Side-chain replacements in a nanobody designed against toxin ParE1

The target was toxin ParE1 from Planktotalea frisia: MSSFFVSDAASLRINEIYRCTRKTWGDPQARKYILGLFDLFDQLARRERPWRVIPAEFGVQGYFTQYEKHFLFWRKRKDGGISILSILAQNMDVANHLSSDAK

The starting binder was a nanobody (VHH) of 125 residues: QVQLVESGGGLVQTGGSLRLSCAASGRTSSINAMGWFRQAPGKEREFVSSILWNDGSTFYANSVKGRFTISRDNAKNTVYLQMNSLKAEDTAVYYCAASNRRAGNMRYPVGYDYWGQGTQVTVSS

Co-folded model of the target and the binder:
């Protein structure tokens, strides 16, 4: 059964994205952005979207996928689904933030 | 189209218990997860608990772990929320929600497709 689980760290990042997008672009755009993100989580859990392996130099095992202006970081679960580790803006320091979120 | 009807709310003293029920009807075959949210006056709606329909996996907000239990009735399209050791901060309108997504720990109301009308829970000292 293909499901996704959102980690506590990723949940905080999603809250930030929602609030920032709502403040800058309004509630309809923020809802659209978050719903699109959830659709991508579903598609990745079903292996229906492409992904790349996180480069070894970041010290975190897993995969990443681009969504709009963010990188989505995730791992496979033993039950066949996925865990969402973090969601970071493309201009952020991925190495520092990803290792902290993935703990 | 799915309809959700909550019941079981009411007034209870601190330390007491309540059991909420949510019955789903209509086109329920599209439901992959059900859950509970709550909203206190002046606050945003917050995640309480969810259950995956296929395997029964359960998830909880940290504020309710160990006190609340979500379950389902295999013979009905009904989920329950058993609320024990209630505190004043648990006072809220509780909403049942259902999602077409298989989202184990989806904390966001925008990710749920169907909503009930809510049932009031009031915890007094």
């Amino acid at each position: 059964m293909s499901s996704f689980f959102v980690s506590d760290a990723a949940s905080l990042r999603i809250n930030e994205i929602y609030r920032c997008t709502r403040k800058t672009w309004g509630d309809p755009q923020a809802r659209k952005y978050i719903l699109g993100l959830f659709d991508l989580f579903d598609q990745l859990a079903r292996r229906e979207r492409p992904w790349r392996v996180i480069p070894a130099e970041f010290g975190v095992q897993g995969y990443f996928t681009q969504y709009e202006k963010h990188f989505l970081f995730w791992r496979k679960r033993k039950d066949g689904g996925i865990s969402i580790l973090s969601i970071l803006a493309q201009n952020m320091d991925v190495a520092n933030h990803l290792s902290s979120d993935a703990k | 189209q799915v309809q959700l009807v909550e019941s079981g709310g009411g007034l209870v003293q601190t330390g007491g218990s309540l059991r909420l029920s949510c019955a789903a009807s209509g086109r329920t075959s599209s439901i992959n997860a059900m859950g509970w949210f709550r909203q206190a006056p002046g606050k945003e709606r917050e995640f309480v608990s969810s259950i995956l329909w296929n395997d029964g996996s359960t998830f909880y907000a940290n504020s309710v772990k160990g006190r609340f239990t979500i379950s389902r009735d295999n013979a009905k399209n009904t989920v329950y929320l058993q609320m024990n050791s209630l505190k004043a901060e648990d006072t809220a309108v509780y909403y049942c929600a259902a999602s077409n997504r298989r989202a184990g720990n989806m904390r966001y109301p925008v990710g749920y497709d169907y909503w009930g009308q809510g049932t009031q829970v009031t915890v007094s000292s």

The site combined a strand near the target's N terminus, Phe4 to Val6, with a helical surface. That surface offered nonpolar side chains, including Ile14, Ile34, Leu35 and Phe38, among polar and charged ones such as Asp8, Asn15, Asp39 and Asp42. The nanobody met the site mainly through its CDR3 loop, while Phe59 in CDR2 rested on target Phe5 and framework Glu44 formed a salt bridge with target Arg22. Residues were numbered sequentially along each chain, without an antibody numbering scheme.

All structures, and the effects of all replacements, came from computational prediction and were not measured. Each mutant was made from the running best, which at first was the starting design.

1. The L52K+N105Q mutant was predicted to bind far less strongly than the running best. Binder Leu52, in CDR2, had only grazed target Ser3, whereas Asn105, in CDR3, had lain against target Phe5 and hydrogen-bonded to the backbone of Val6. Glutamine kept the amide but added a methylene, which may have spoiled that bond's geometry. No reliable pose emerged, and the two replacements could not be judged separately.

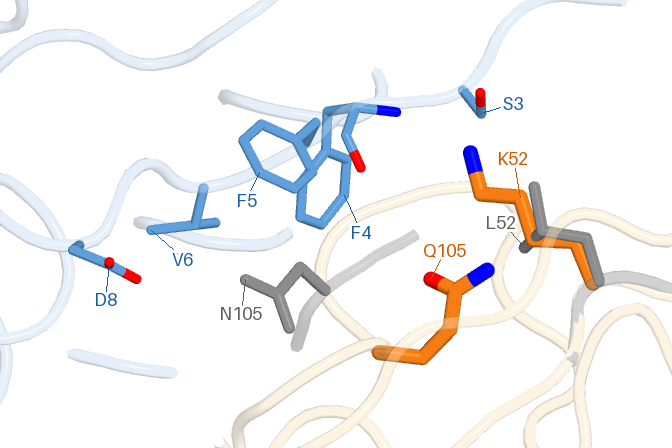
L52K+N105Q is laid onto the earlier design's pose near target Ser3, Phe5 and Val6, with old side chains gray, new ones orange and target residues blue. Each close-up shows one of several predicted models, with close polar atoms joined by dashes; the discussion ignores those that don't recur across predictions.

2. N105L+G111M, compared with the running best, was predicted to reduce affinity greatly. Leucine was close to asparagine in size but lacked a side-chain group able to hydrogen-bond to target Val6. Methionine added bulk in CDR3 where Gly111 had just brushed target Phe38. Either a lost bond or crowding could have been responsible, but the mutant's placement was too uncertain to tell.

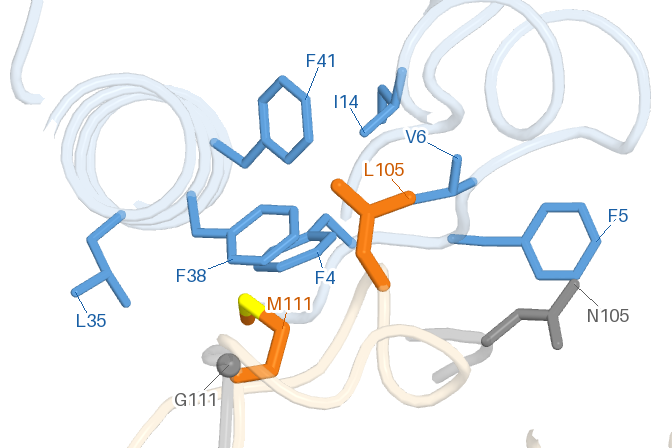
N105L+G111M is overlaid on the earlier pose beside target Phe5, Val6, Leu35 and Phe38.

3. The binder was changed by Y108K, and a large impairment of predicted binding followed. Tyr108, in CDR3, had nestled against target Ser11, Ile14, Asn15 and Phe38, and had hydrogen-bonded to the Ser11 backbone. The lysine's contacts could not be established. A reasonable inference was that this partly nonpolar patch offered a positive charge little compensation for leaving water.

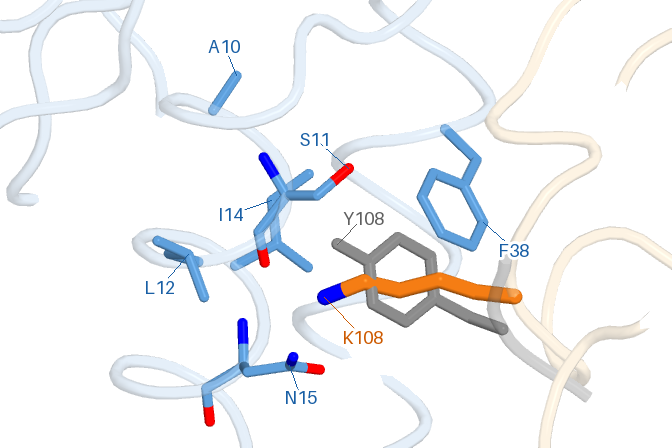
Y108K is overlaid on the earlier pose among target Ser11, Ile14, Asn15 and Phe38.

4. The R107I mutant was expected to bind less strongly than the running best. Binder Arg107, in CDR3, had formed a salt bridge with target Asp8, which an uncharged, branched isoleucine could not reproduce. Loss of that pairing was the simplest explanation, although the modelled complex was too doubtful to confirm it.

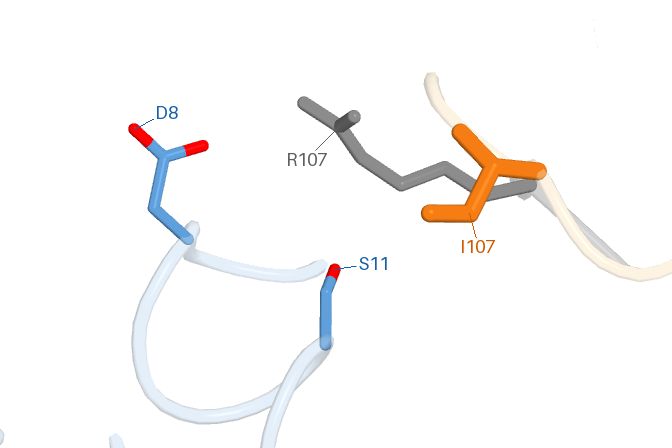
R107I is shown with target Asp8 and Ser11.

5. N105V+Y108K was predicted to lower affinity sharply relative to the running best. Valine removed the binder amide that had reached the backbone of target Val6, and lysine again replaced the ring beside target Ile14 and Phe38. No dependable pose was found. Since Y108K had been very damaging alone, this mutant said little about valine itself.

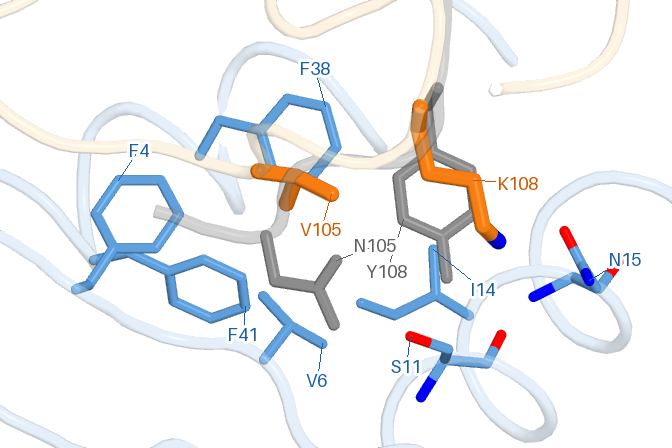
N105V+Y108K is superimposed on the earlier pose with target Val6, Ile14, Asn15 and Phe38.

6. The replacement N54R was made, and computed binding was impaired. Binder Asn54, in CDR2, had made only glancing contact with target Met1, and the arginine could not be placed with confidence. So marginal a contact did not explain the loss.

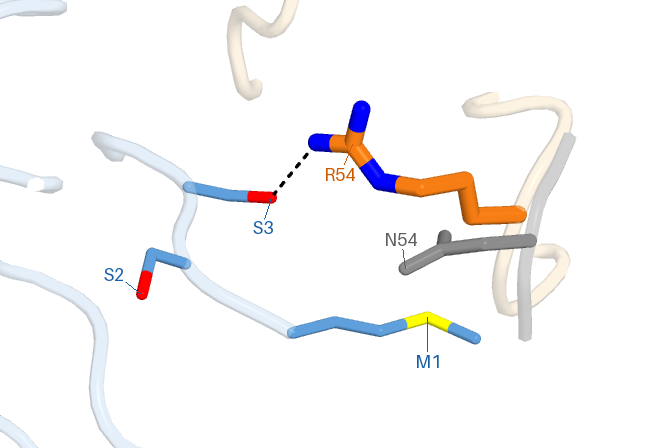
N54R is shown beside target Met1, Ser2 and Ser3.

7. For L52M+G104F, modelled binding was far weaker than for the running best. Binder Gly104, in CDR3, had formed a backbone-to-backbone hydrogen bond with target Phe4, while Leu52 had scarcely reached target Ser3. A bulky ring at 104 might have disturbed the pairing of the backbones. Without a trustworthy structure or either single mutant, however, the methionine could not be excluded as a cause.

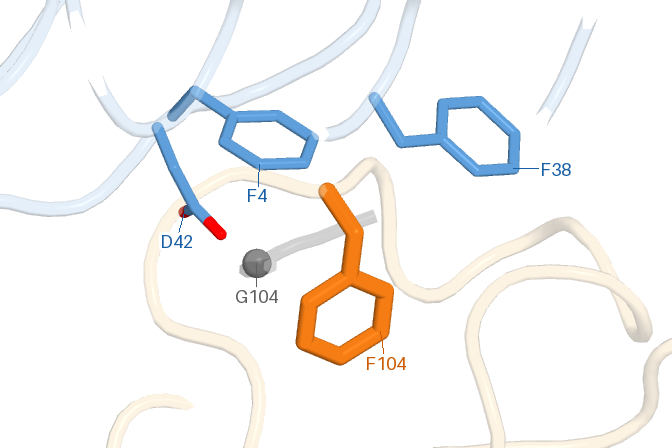
G104F is laid onto the earlier pose near target Phe4, Phe38 and Asp42.

8. F59A+R107L, set against the running best, was predicted to reduce affinity. Alanine removed the CDR2 ring that had rested on target Phe5, and leucine removed the charge that had paired with target Asp8. The new contacts were uncertain. The result agreed with that of R107I, but left the separate worth of binder Phe59 unknown.

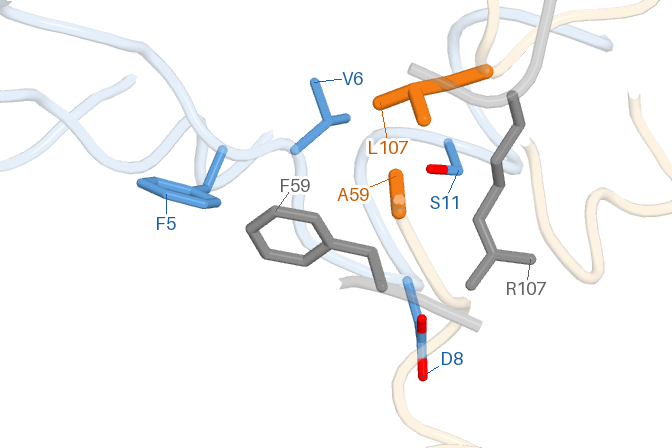
F59A+R107L is shown with target Phe5, Val6, Asp8 and Ser11.

9. The binder received R102P+N105A, and its predicted binding suffered. Arg102, in CDR3, had leaned on target Ser3 and shared a backbone hydrogen bond with Phe4. Proline, with its constrained backbone and missing amide hydrogen, may have fitted this pairing poorly, while alanine at 105 gave up the side-chain bond to target Val6. No reliable model was available to distinguish these possibilities.

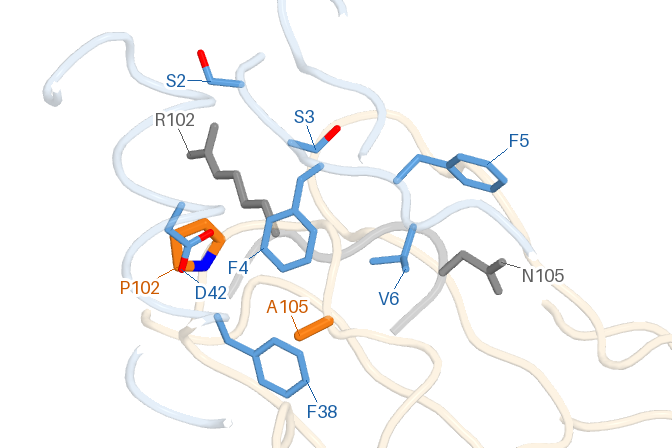
R102P+N105A is overlaid on the earlier pose along target Ser3, Phe4, Phe5 and Val6.

10. The R102S mutant was computed to bind less strongly than the running best. Serine could in principle have kept the backbone hydrogen bond to target Phe4, so the loss suggested that the arginine side chain itself mattered. Its packing on target Ser3 or its charge near an acidic surface might have helped, but the mutant's pose remained unresolved.

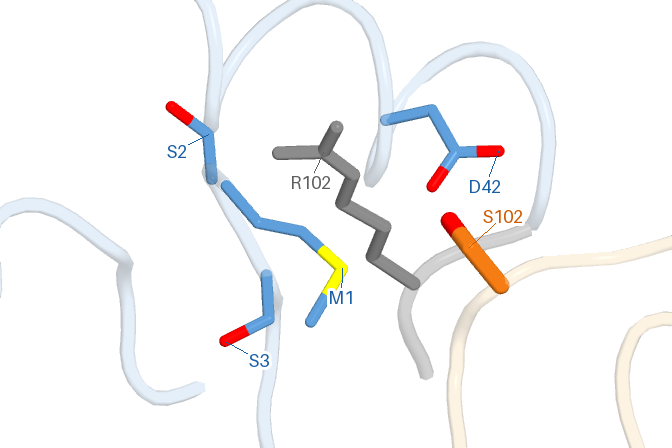
R102S is shown with target Met1, Ser2, Ser3 and Asp42.

11. V110Y+G111Y was predicted to leave affinity far below that of the running best. Binder Val110, in CDR3, had fitted against Arg31, Ile34 and Leu35 on a target helix, with Gly111 just within reach of target Phe38. Adjacent tyrosines probably demanded more room than this surface allowed, although there was no credible pose in which to check for a clash.

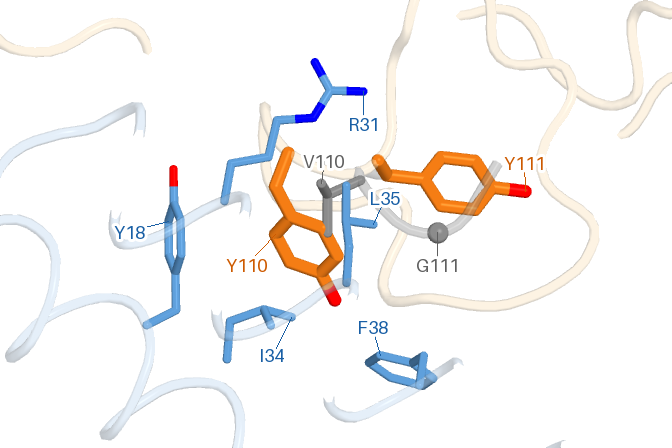
V110Y+G111Y is shown against target Tyr18, Arg31, Ile34, Leu35 and Phe38.

12. The binder was altered by R101A+G111R, and modelled binding was severely impaired. Arg101, in CDR3, had lain against target Phe38 and Asp42 and formed salt bridges with Asp39 and Asp42. Alanine could not supply that reach or charge, and an arginine at 111 evidently did not compensate. It may have added crowding of its own, but the complex could not be modelled reliably.

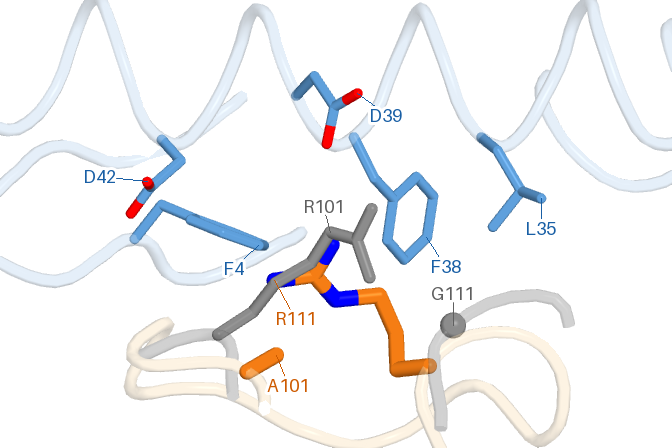
R101A+G111R is shown with target Leu35, Phe38, Asp39 and Asp42.

13. The G104E+Y108F mutant was predicted to bind far more strongly than the running best, and took its place. Binder Glu104 kept the backbone bond to target Phe4 and added a hydrogen bond to Ser3, packing on Phe5 and a salt bridge with Arg77, though it also approached the like charge of target Asp79. Binder Phe108 lost the hydrogen bond to the target's Ser11 backbone but still lay against Ser11, Ile14, Asn15 and Phe38. The tyrosine hydroxyl thus appeared dispensable. The gain could have come from its removal, from the glutamate's contacts or from both, and both replacements were carried forward.

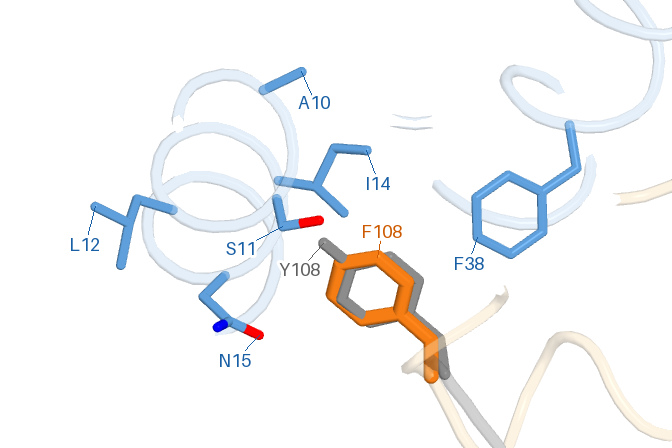
Y108F is shown among target Ser11, Ile14, Asn15 and Phe38.

14. F108N, compared with the new running best, was predicted to enhance affinity. Binder Asn108 gave up the ring's packing on target Ser11, Asn15 and Phe38, stayed against Ile14 and formed a hydrogen bond with Asn15. Elsewhere, binder Glu104 gained a backbone bond with target Val6, binder Asn105 gained a hydrogen bond to target Asp8, and binder Val110 exchanged contact with target Arg31 for Tyr18. A smaller, neutral polar side chain seemed to let the whole loop settle more favorably. This mutant, which retained Glu104, became the running best.

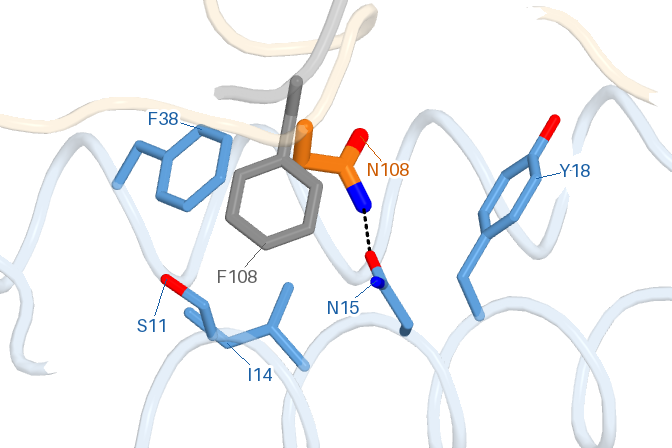
F108N is shown with target Ser11, Ile14, Asn15, Tyr18 and Phe38.

15. R102I+N108L was introduced, and a large loss of predicted binding followed. Leucine could not make the hydrogen bond that binder Asn108 had made to target Asn15, and isoleucine replaced the arginine that had leaned on target Ser3. The mutant had no well-defined placement. Both changes were plausible causes, particularly as R102S had already been unfavorable alone.

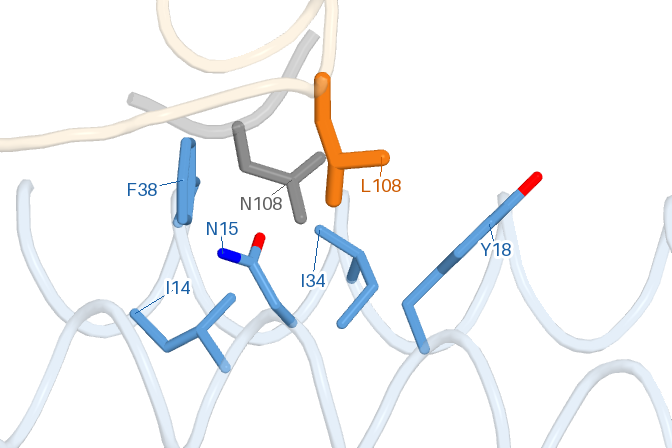
N108L is shown near target Ile14, Asn15, Tyr18, Ile34 and Phe38.

16. The E104G mutant was predicted to bind about as strongly as the running best, which was kept. Glycine preserved the backbone bonds with target Phe4 and Val6 but lost the contacts with Ser3, Phe5 and Arg77, along with the possible repulsion from Asp79. Binder Arg101 gained packing on target Phe4 and a bond to the Phe38 backbone, and binder Arg102 bonded to the backbone of target Met1. Meanwhile, binder Asn105 and Asn108 lost their packing on target Phe5 and Ile14, respectively. These changes may have roughly cancelled. Because this mutant differed from the start only by Y108N, that replacement appeared sufficient for essentially the whole predicted gain.

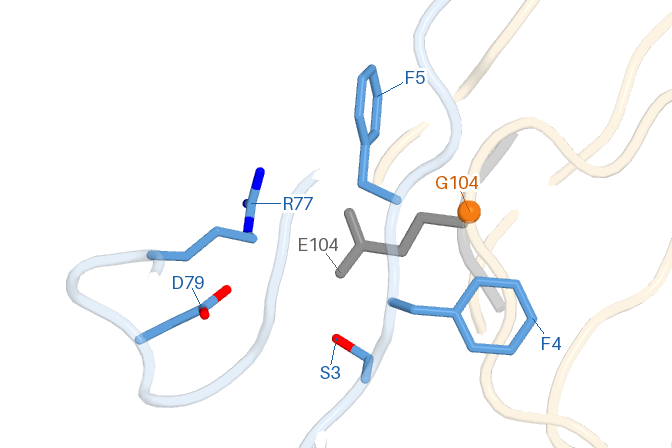
E104G is shown with target Ser3, Phe4, Phe5, Arg77 and Asp79.

The best design overall was mutant 14, which carried G104E+Y108N relative to the start. Its interface was modelled with confidence, and it was predicted to bind far more strongly than the starting nanobody.

Its sequence was: QVQLVESGGGLVQTGGSLRLSCAASGRTSSINAMGWFRQAPGKEREFVSSILWNDGSTFYANSVKGRFTISRDNAKNTVYLQMNSLKAEDTAVYYCAASNRRAENMRNPVGYDYWGQGTQVTVSS

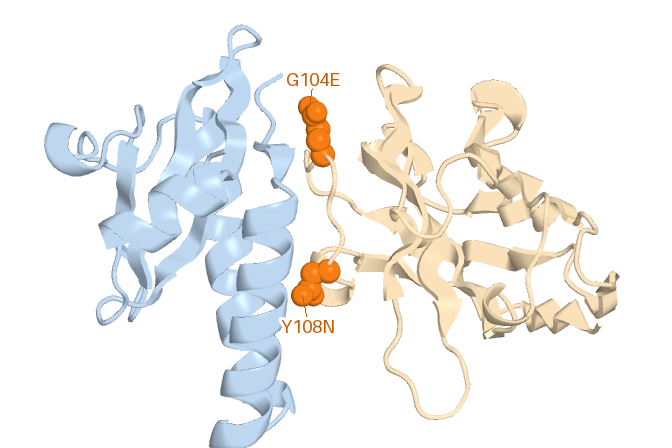
The whole final complex is shown with the target pale blue, the binder pale orange and the side chains changed by G104E+Y108N as orange spheres.

Taken together, the predictions favored a CDR3 that paired its backbone with the target's Phe4 to Val6 strand through binder positions 102 and 104. Arginine was preferred at 102, while glutamate and glycine served about equally at 104. They also favored positive charge opposite the target's aspartates, with binder Arg107 facing Asp8 and, on less direct evidence, binder Arg101 facing Asp39 and Asp42. At binder position 108, the best side chain tried was the small, neutral amide of asparagine, which hydrogen-bonded to target Asn15. The favored design also kept Asn105 for bonding to target Val6 and Asp8, Phe59 against target Phe5, and a compact Val110 against the helical surface, though these were only ever replaced alongside other residues. Binder Glu44, Ala103 and Met106 made contacts but were never varied.

The predictions argued most directly against lysine at binder position 108, arginine at 54, and giving up the arginines at 102 and 107. On the weaker evidence of paired replacements, they also disfavored an aromatic ring at 104 and bulky side chains at 110 and 111.